# Recognition of a DUF2947 protein by a helical minibinder

The target is a DUF2947 family protein from Burkholderiales, possibly a single domain of it. Its site combines an acidic loop, Asp138 to Glu140, with exposed residues such as Leu14, Trp16, His57, Met59 and Leu60.

Target sequence: MLSPDSYRPLDPNLDWSFFDPSLGVGSEEREVVLPLTETASSELWRTYVSAKPTERHPMLLPSSHWLNPAGPGPNWVTEFNSDSESRDTLQGKVAQFLLQSFQLGQKERVFFVSMREHSYSVPMDFFALHWPCFLVSDDEGSFLYHPPSGRFAQFGPNGSVGFGIRSATNAV

Starting binder sequence: SIRRLLYRLIRELRRVNNKLSFIRVAKRYFRALRNIDPYIAYILKYLLRESRGNRRRYIEDIEEFIRRYFR

Computed backbone of the complex, before any changes:
């Protein structure tokens, strides 16, 4: 979707979760993760989320915005953050939810966006398998977005995950 | 007050000694702040990213933010 100049190499310090052995991403696996430059991420944000300079994170968006949980945004399906379930079970439940919701080819790329300046392009199967790695620093408001289909998922408070579909008329 | 919350965050950050622990502390404060002052919660998230996993850098950046924003 974006030009090759839109991406930077993974950085073991900035993108540390993909390098942490306890989080389970192998060295060959992480090569599919393409972090966007700040400029490219900001252009993606401006195109699909907000052109306003002060609206730089999902929690700074107005209540009518498609990413605002109080608005017409995602259909919140369940809380996946349960103290009684194993982390492997929780990880699998969210993976299944995302795959069923997006219904994309496994290698189809999606954007994961935490804020205006910080995004990744990743294959859908990688995100479904390794989604906790994307949420280590910011686990509320971050979202997964597939511009060609308008499908998105948002990670909300208390470990909730929601899914929605934007119409073509909801672009910025 | 928000300034008191930020100084409490700094104190808790100083008590922990590994990356996942200090990030968990930071996340608690993101949750506390999002309904009080989401701009400050955003700043703390942005600074956490810019710290590149370095706890000392994160603390120093928060202290600098407090000095500039609340003066």

The 71-residue binder meets this site through helices 2 and 3 and the loop that follows. All structures and binding effects here are computed, and only experiments could confirm them. Each candidate carries mutations in the binder and is compared with the reference, the best design up to that point.

## Helices 2 and 3

The first candidate combines R34M and Y42P, and predicted affinity falls sharply. In the reference, binder Arg34 forms a salt bridge with target Glu140, while binder Tyr42 lies against target Arg56, His57 and Leu60. Methionine has no charge, and proline probably distorts helix 3. No reliable complex emerges, so the starting design remains the reference.

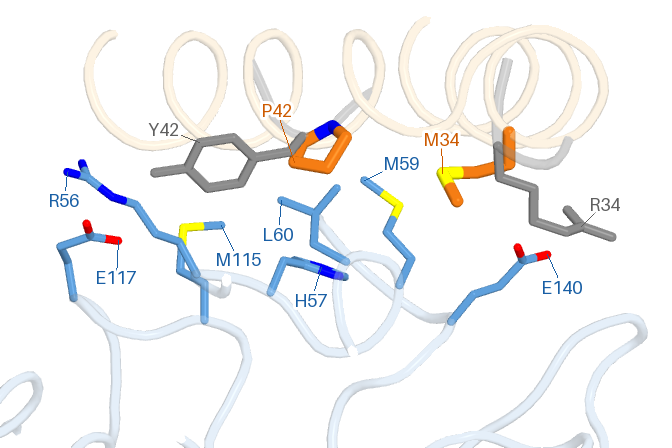
Y42P and R34M, overlaid on the earlier pose near target His57, Leu60 and Glu140, with old side chains gray, new ones orange and target residues blue. Here and below, any dashes link polar atoms that lie close in one sampled model; the text goes by what most predictions agree on, which may be fewer bonds.

P38E with L48I is predicted to be very damaging. Binder Pro38 originally touches target Leu60, and binder Leu48 touches target Ser137. A carboxylate may suit that leucine poorly, and β-branched isoleucine is less comfortable in a helix, but the binding mode is too uncertain to test either idea.

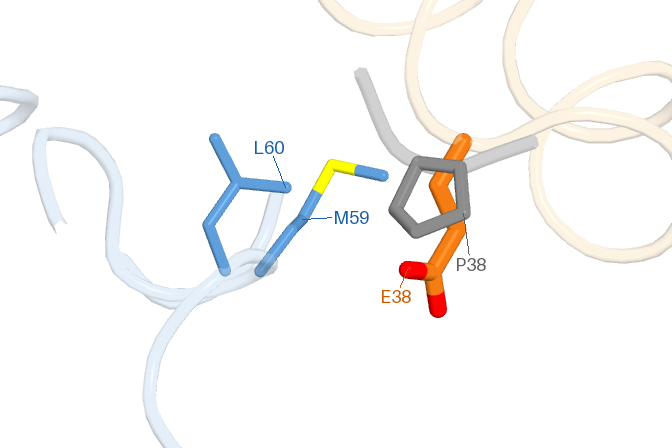
P38E beside target Met59 and Leu60.

A candidate carrying R34L and K45R scores far below the reference. Binder Lys45 normally runs alongside target His57 and Met59 and pairs with Asp138. Arginine keeps that charge in a bulkier group, while leucine at 34 cannot pair with target Glu140. Without a dependable model, their effects cannot be separated.

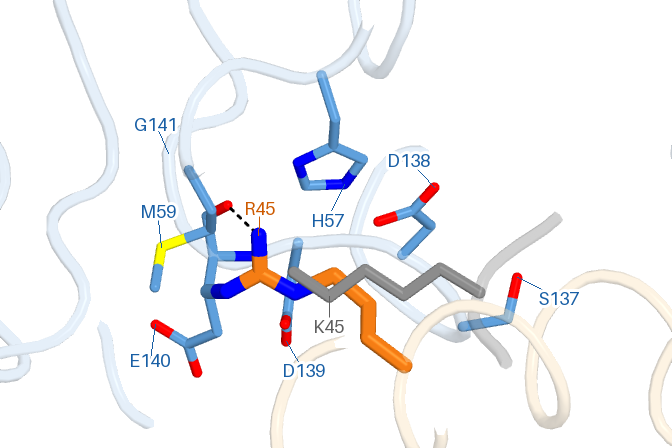
K45R among target His57, Met59, Asp138 and Glu140.

Y42M and R49Q together are expected to hurt considerably. The first removes an aromatic ring from helix 3. The second replaces an arginine that contacts target Leu14, pairs with Asp15 and hydrogen-bonds to His118 and Tyr120. Where the new side chains would settle is unresolved.

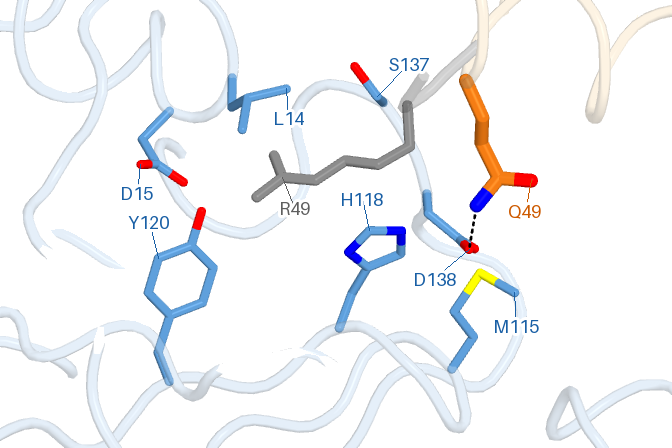
R49Q near target Leu14, Asp15, His118 and Tyr120.

## The loop after helix 3 and the adjoining helices

With R34D, Y42F and R52H, predicted affinity drops steeply. Aspartate would bring a like charge toward target Glu140, and mostly neutral histidine is a weak substitute for binder Arg52 in its salt bridge with target Asp11. No trustworthy pose results, and these changes obscure whether losing the Tyr42 hydroxyl matters.

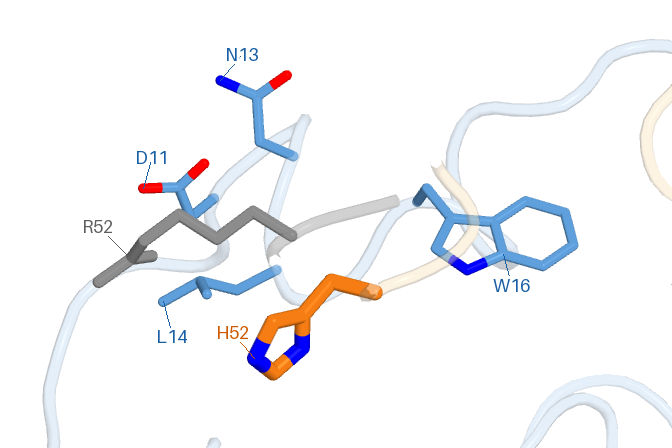
R52H near target Asp11, Asn13 and Leu14.

The combination R34I, Y42L and R52G scores below the reference. Binder Ile34 finds target Met59 and Leu60, while binder Leu42 keeps target Arg56 and His57 but loses Leu60. The salt bridges from positions 34 and 52 disappear. New contacts elsewhere, including binder Lys19 with target Asp20, apparently do not compensate.

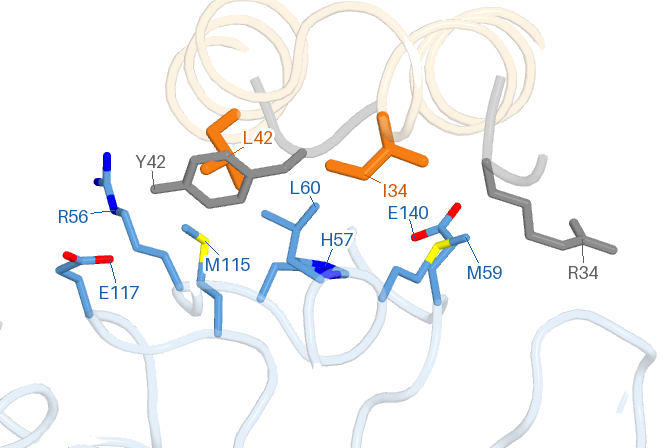
Y42L and R34I near target Arg56, His57, Met59, Leu60 and Glu140.

P38K paired with K45E is predicted to be severely damaging. Lysine replaces the compact proline beside target Leu60, and glutamate reverses the charge facing target Asp138. Repulsion is a plausible cause, although the candidate cannot be placed with confidence.

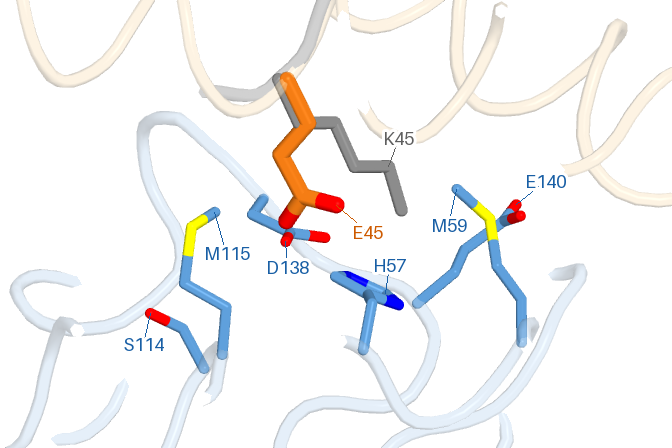
K45E, overlaid on the earlier pose near target His57, Asp138 and Glu140.

L33A with G53Y is predicted to be advantageous. Binder position 33 makes no lasting target contact before or after. Binder Gly53 only grazes target Asn13, whereas tyrosine reaches Leu14, Trp16 and Ser137. Covering this largely nonpolar patch probably outweighs the packing lost by binder Pro38 and Tyr46, though neither mutation is tested alone. Both carry forward into the new reference.

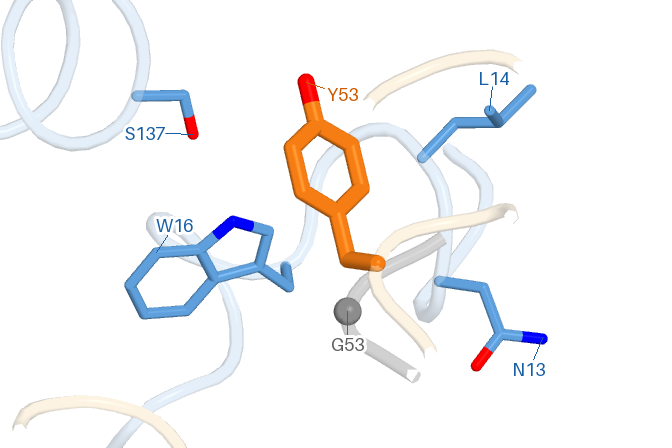
G53Y with target Asn13, Leu14, Trp16 and Ser137.

## Around the target's acidic loop and Trp16

The candidate with R34Y, K45Y and R52S scores far below this reference, in which binder Lys45 pairs with both Asp138 and Glu140 of the target. Tyrosine at 45 keeps the same neighbors, but all the mutated positions lose their salt bridges. Contact alone seems a poor replacement for complementary charge here.

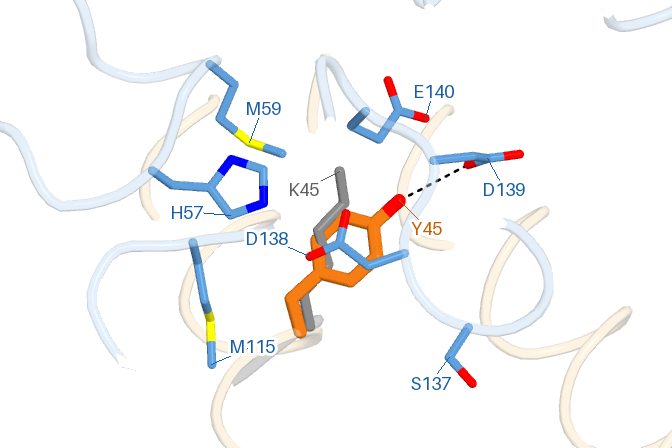
K45Y among target His57, Met59, Asp138 and Glu140.

For K19R, P38Q and L48H, predicted affinity falls a long way. Binder Lys19 rests against target Trp16 in the reference, while binder Pro38 and Leu48 now only skim the surface. These modest contacts do not explain so large a loss, and the candidate yields no credible complex.

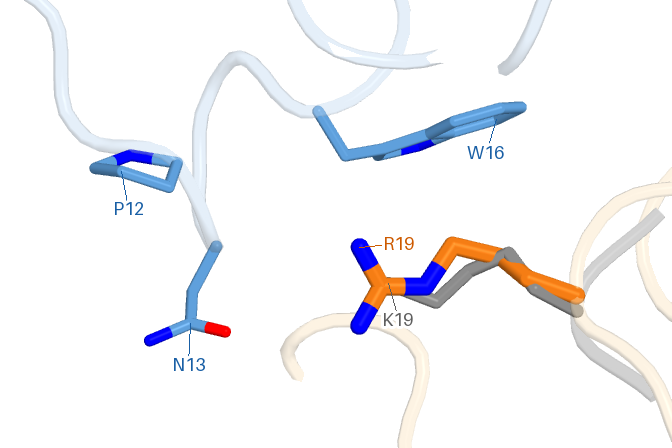
K19R near target Pro12, Asn13 and Trp16.

A41S together with K45Y is expected to hurt. Serine preserves the contact of binder Ala41 with target Met59. Binder Tyr45 touches target Met115 and hydrogen-bonds to Asp138, but gives up the lysine's salt bridges and its packing against His57 and Met59. That exchange probably contributes, though serine may also weaken the helix.

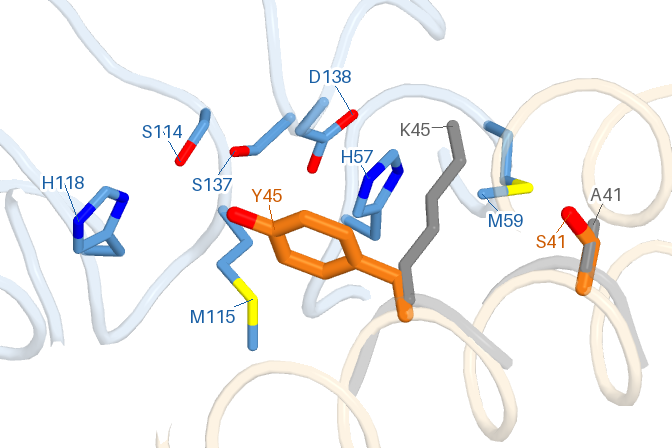
K45Y and A41S near target His57, Met59, Met115 and Asp138.

The trio F30L, R34F and K45F is predicted to be highly damaging. Binder position 30 stays marginal to the interface. Binder Phe34 retains target Met59, and binder Phe45 meets target His57, Met115 and Asp138. Neither ring can form a salt bridge, which may leave the acidic loop covered without a countercharge.

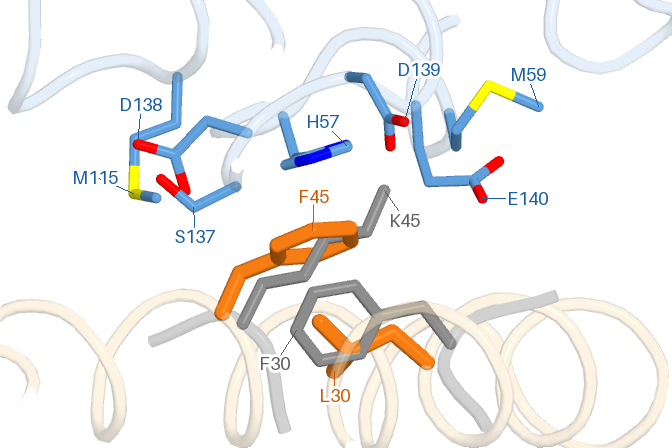
K45F and F30L near target His57, Met115, Asp138 and Glu140.

## Binder position 27 and the length of helix 3

K27N, P38I and R49S together score far below the reference. Binder Lys27 hydrogen-bonds to the target backbone at Leu135 and Val136 and pairs with Asp139; the shorter asparagine keeps only the Val136 bond. Binder Ile38 touches target Met59, but binder Ser49 loses target His118 and scarcely reaches Leu14. Binder Lys45 also separates from target Asp138, so the damage appears widely distributed.

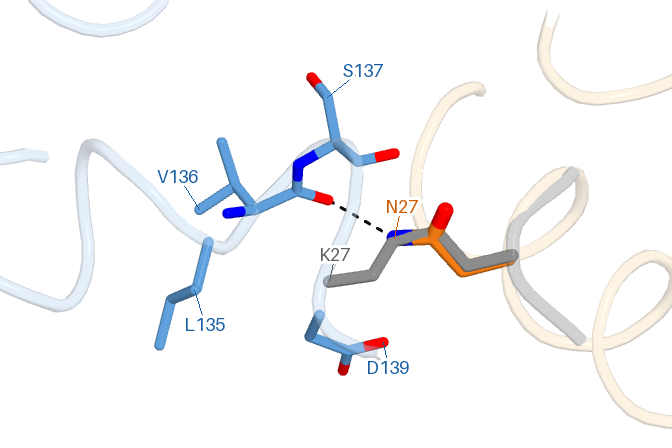
K27N beside target Leu135, Val136, Ser137 and Asp139.

Predicted affinity plunges with K27L and K45P. Both mutations remove lysines facing the target's acidic loop. Leucine has no side-chain donor for the backbone hydrogen bonds, and proline is likely to disrupt helix 3. No convincing pose is found.

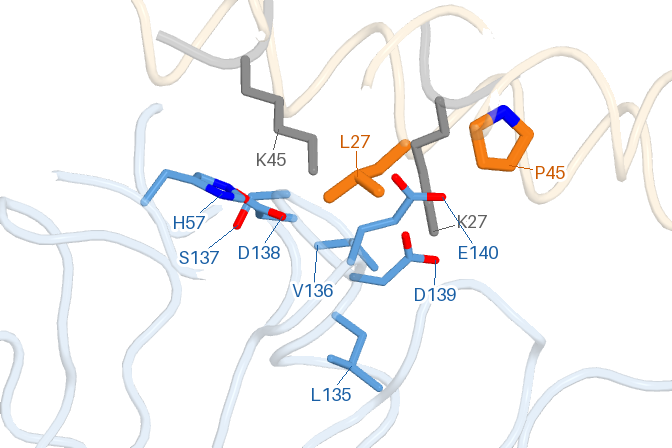
K27L and K45P near target Leu135, Val136 and Asp138 to Glu140.

A candidate combining R15K, L44M and R49F scores above the reference. Binder positions 15 and 44 have no persistent target contact in either design. Binder Arg49 hydrogen-bonds to target His118 but lies near the like charge of target Arg8. Phenylalanine gives up that bond, avoids the repulsion and fits against target Leu14, Glu38, Met115 and His118. Binder Tyr39 also gains target Leu60, and binder Lys45 hydrogen-bonds to target His57.

Glutamine and serine also remove the charge at 49, yet appear in poorer candidates, so the ring's packing is the more plausible benefit. Accompanying mutations leave this unproven. All three changes are kept.

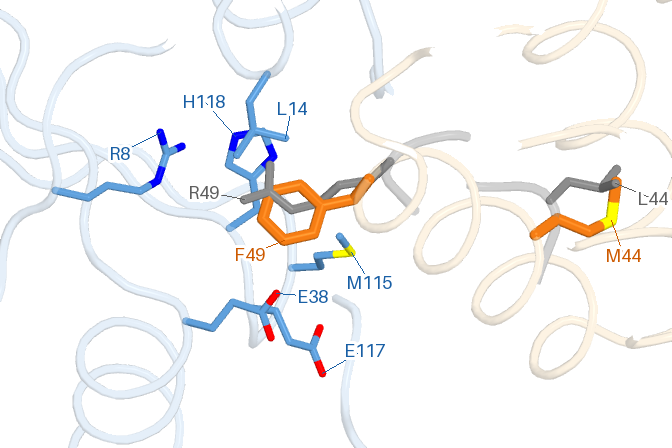
R49F and L44M, with target Arg8, Leu14, Glu38, Met115 and His118.

## The assembled interface

The best design overall carries R15K, L33A, L44M, R49F and G53Y. Its predicted affinity is far above that of the start, and its interface is modelled with confidence.

Final binder sequence: SIRRLLYRLIRELRKVNNKLSFIRVAKRYFRAARNIDPYIAYIMKYLLFESRYNRRRYIEDIEEFIRRYFR

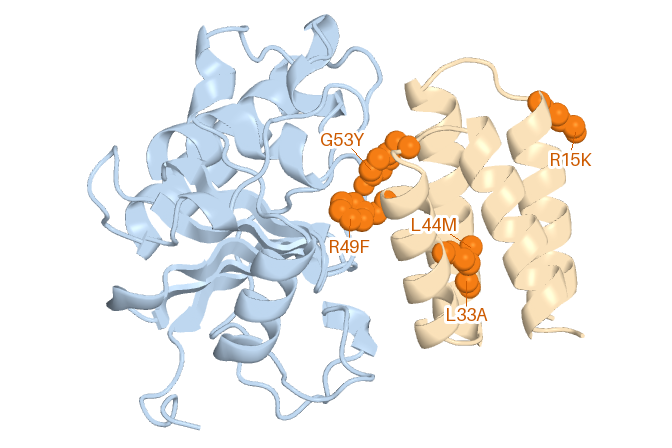
The final complex, with the target pale blue, the binder pale orange and side chains that differ from the start as orange spheres.

The predictions favor long, positive side chains opposite the target's acidic residues: binder Lys27 and Arg31 at Asp139, Arg34 at Glu140, Lys45 at Asp138 and Glu140, and Arg52 at Asp11. They also favor aromatic rings on the neighboring surface, with binder Tyr42 against target His57 and Leu60, Phe49 against Leu14 and Met115, and Tyr53 against Leu14 and Trp16. Binder Lys19, Leu20 and Ile23 complete the cover over target Trp16.

The changes to avoid are neutral or acidic replacements at binder positions 27, 34, 45 and 52, neutral polar residues at 49, and prolines within helix 3. Even arginine at 45 has no support. Because every candidate combines mutations, the evidence for this overall pattern is stronger than that for any single position.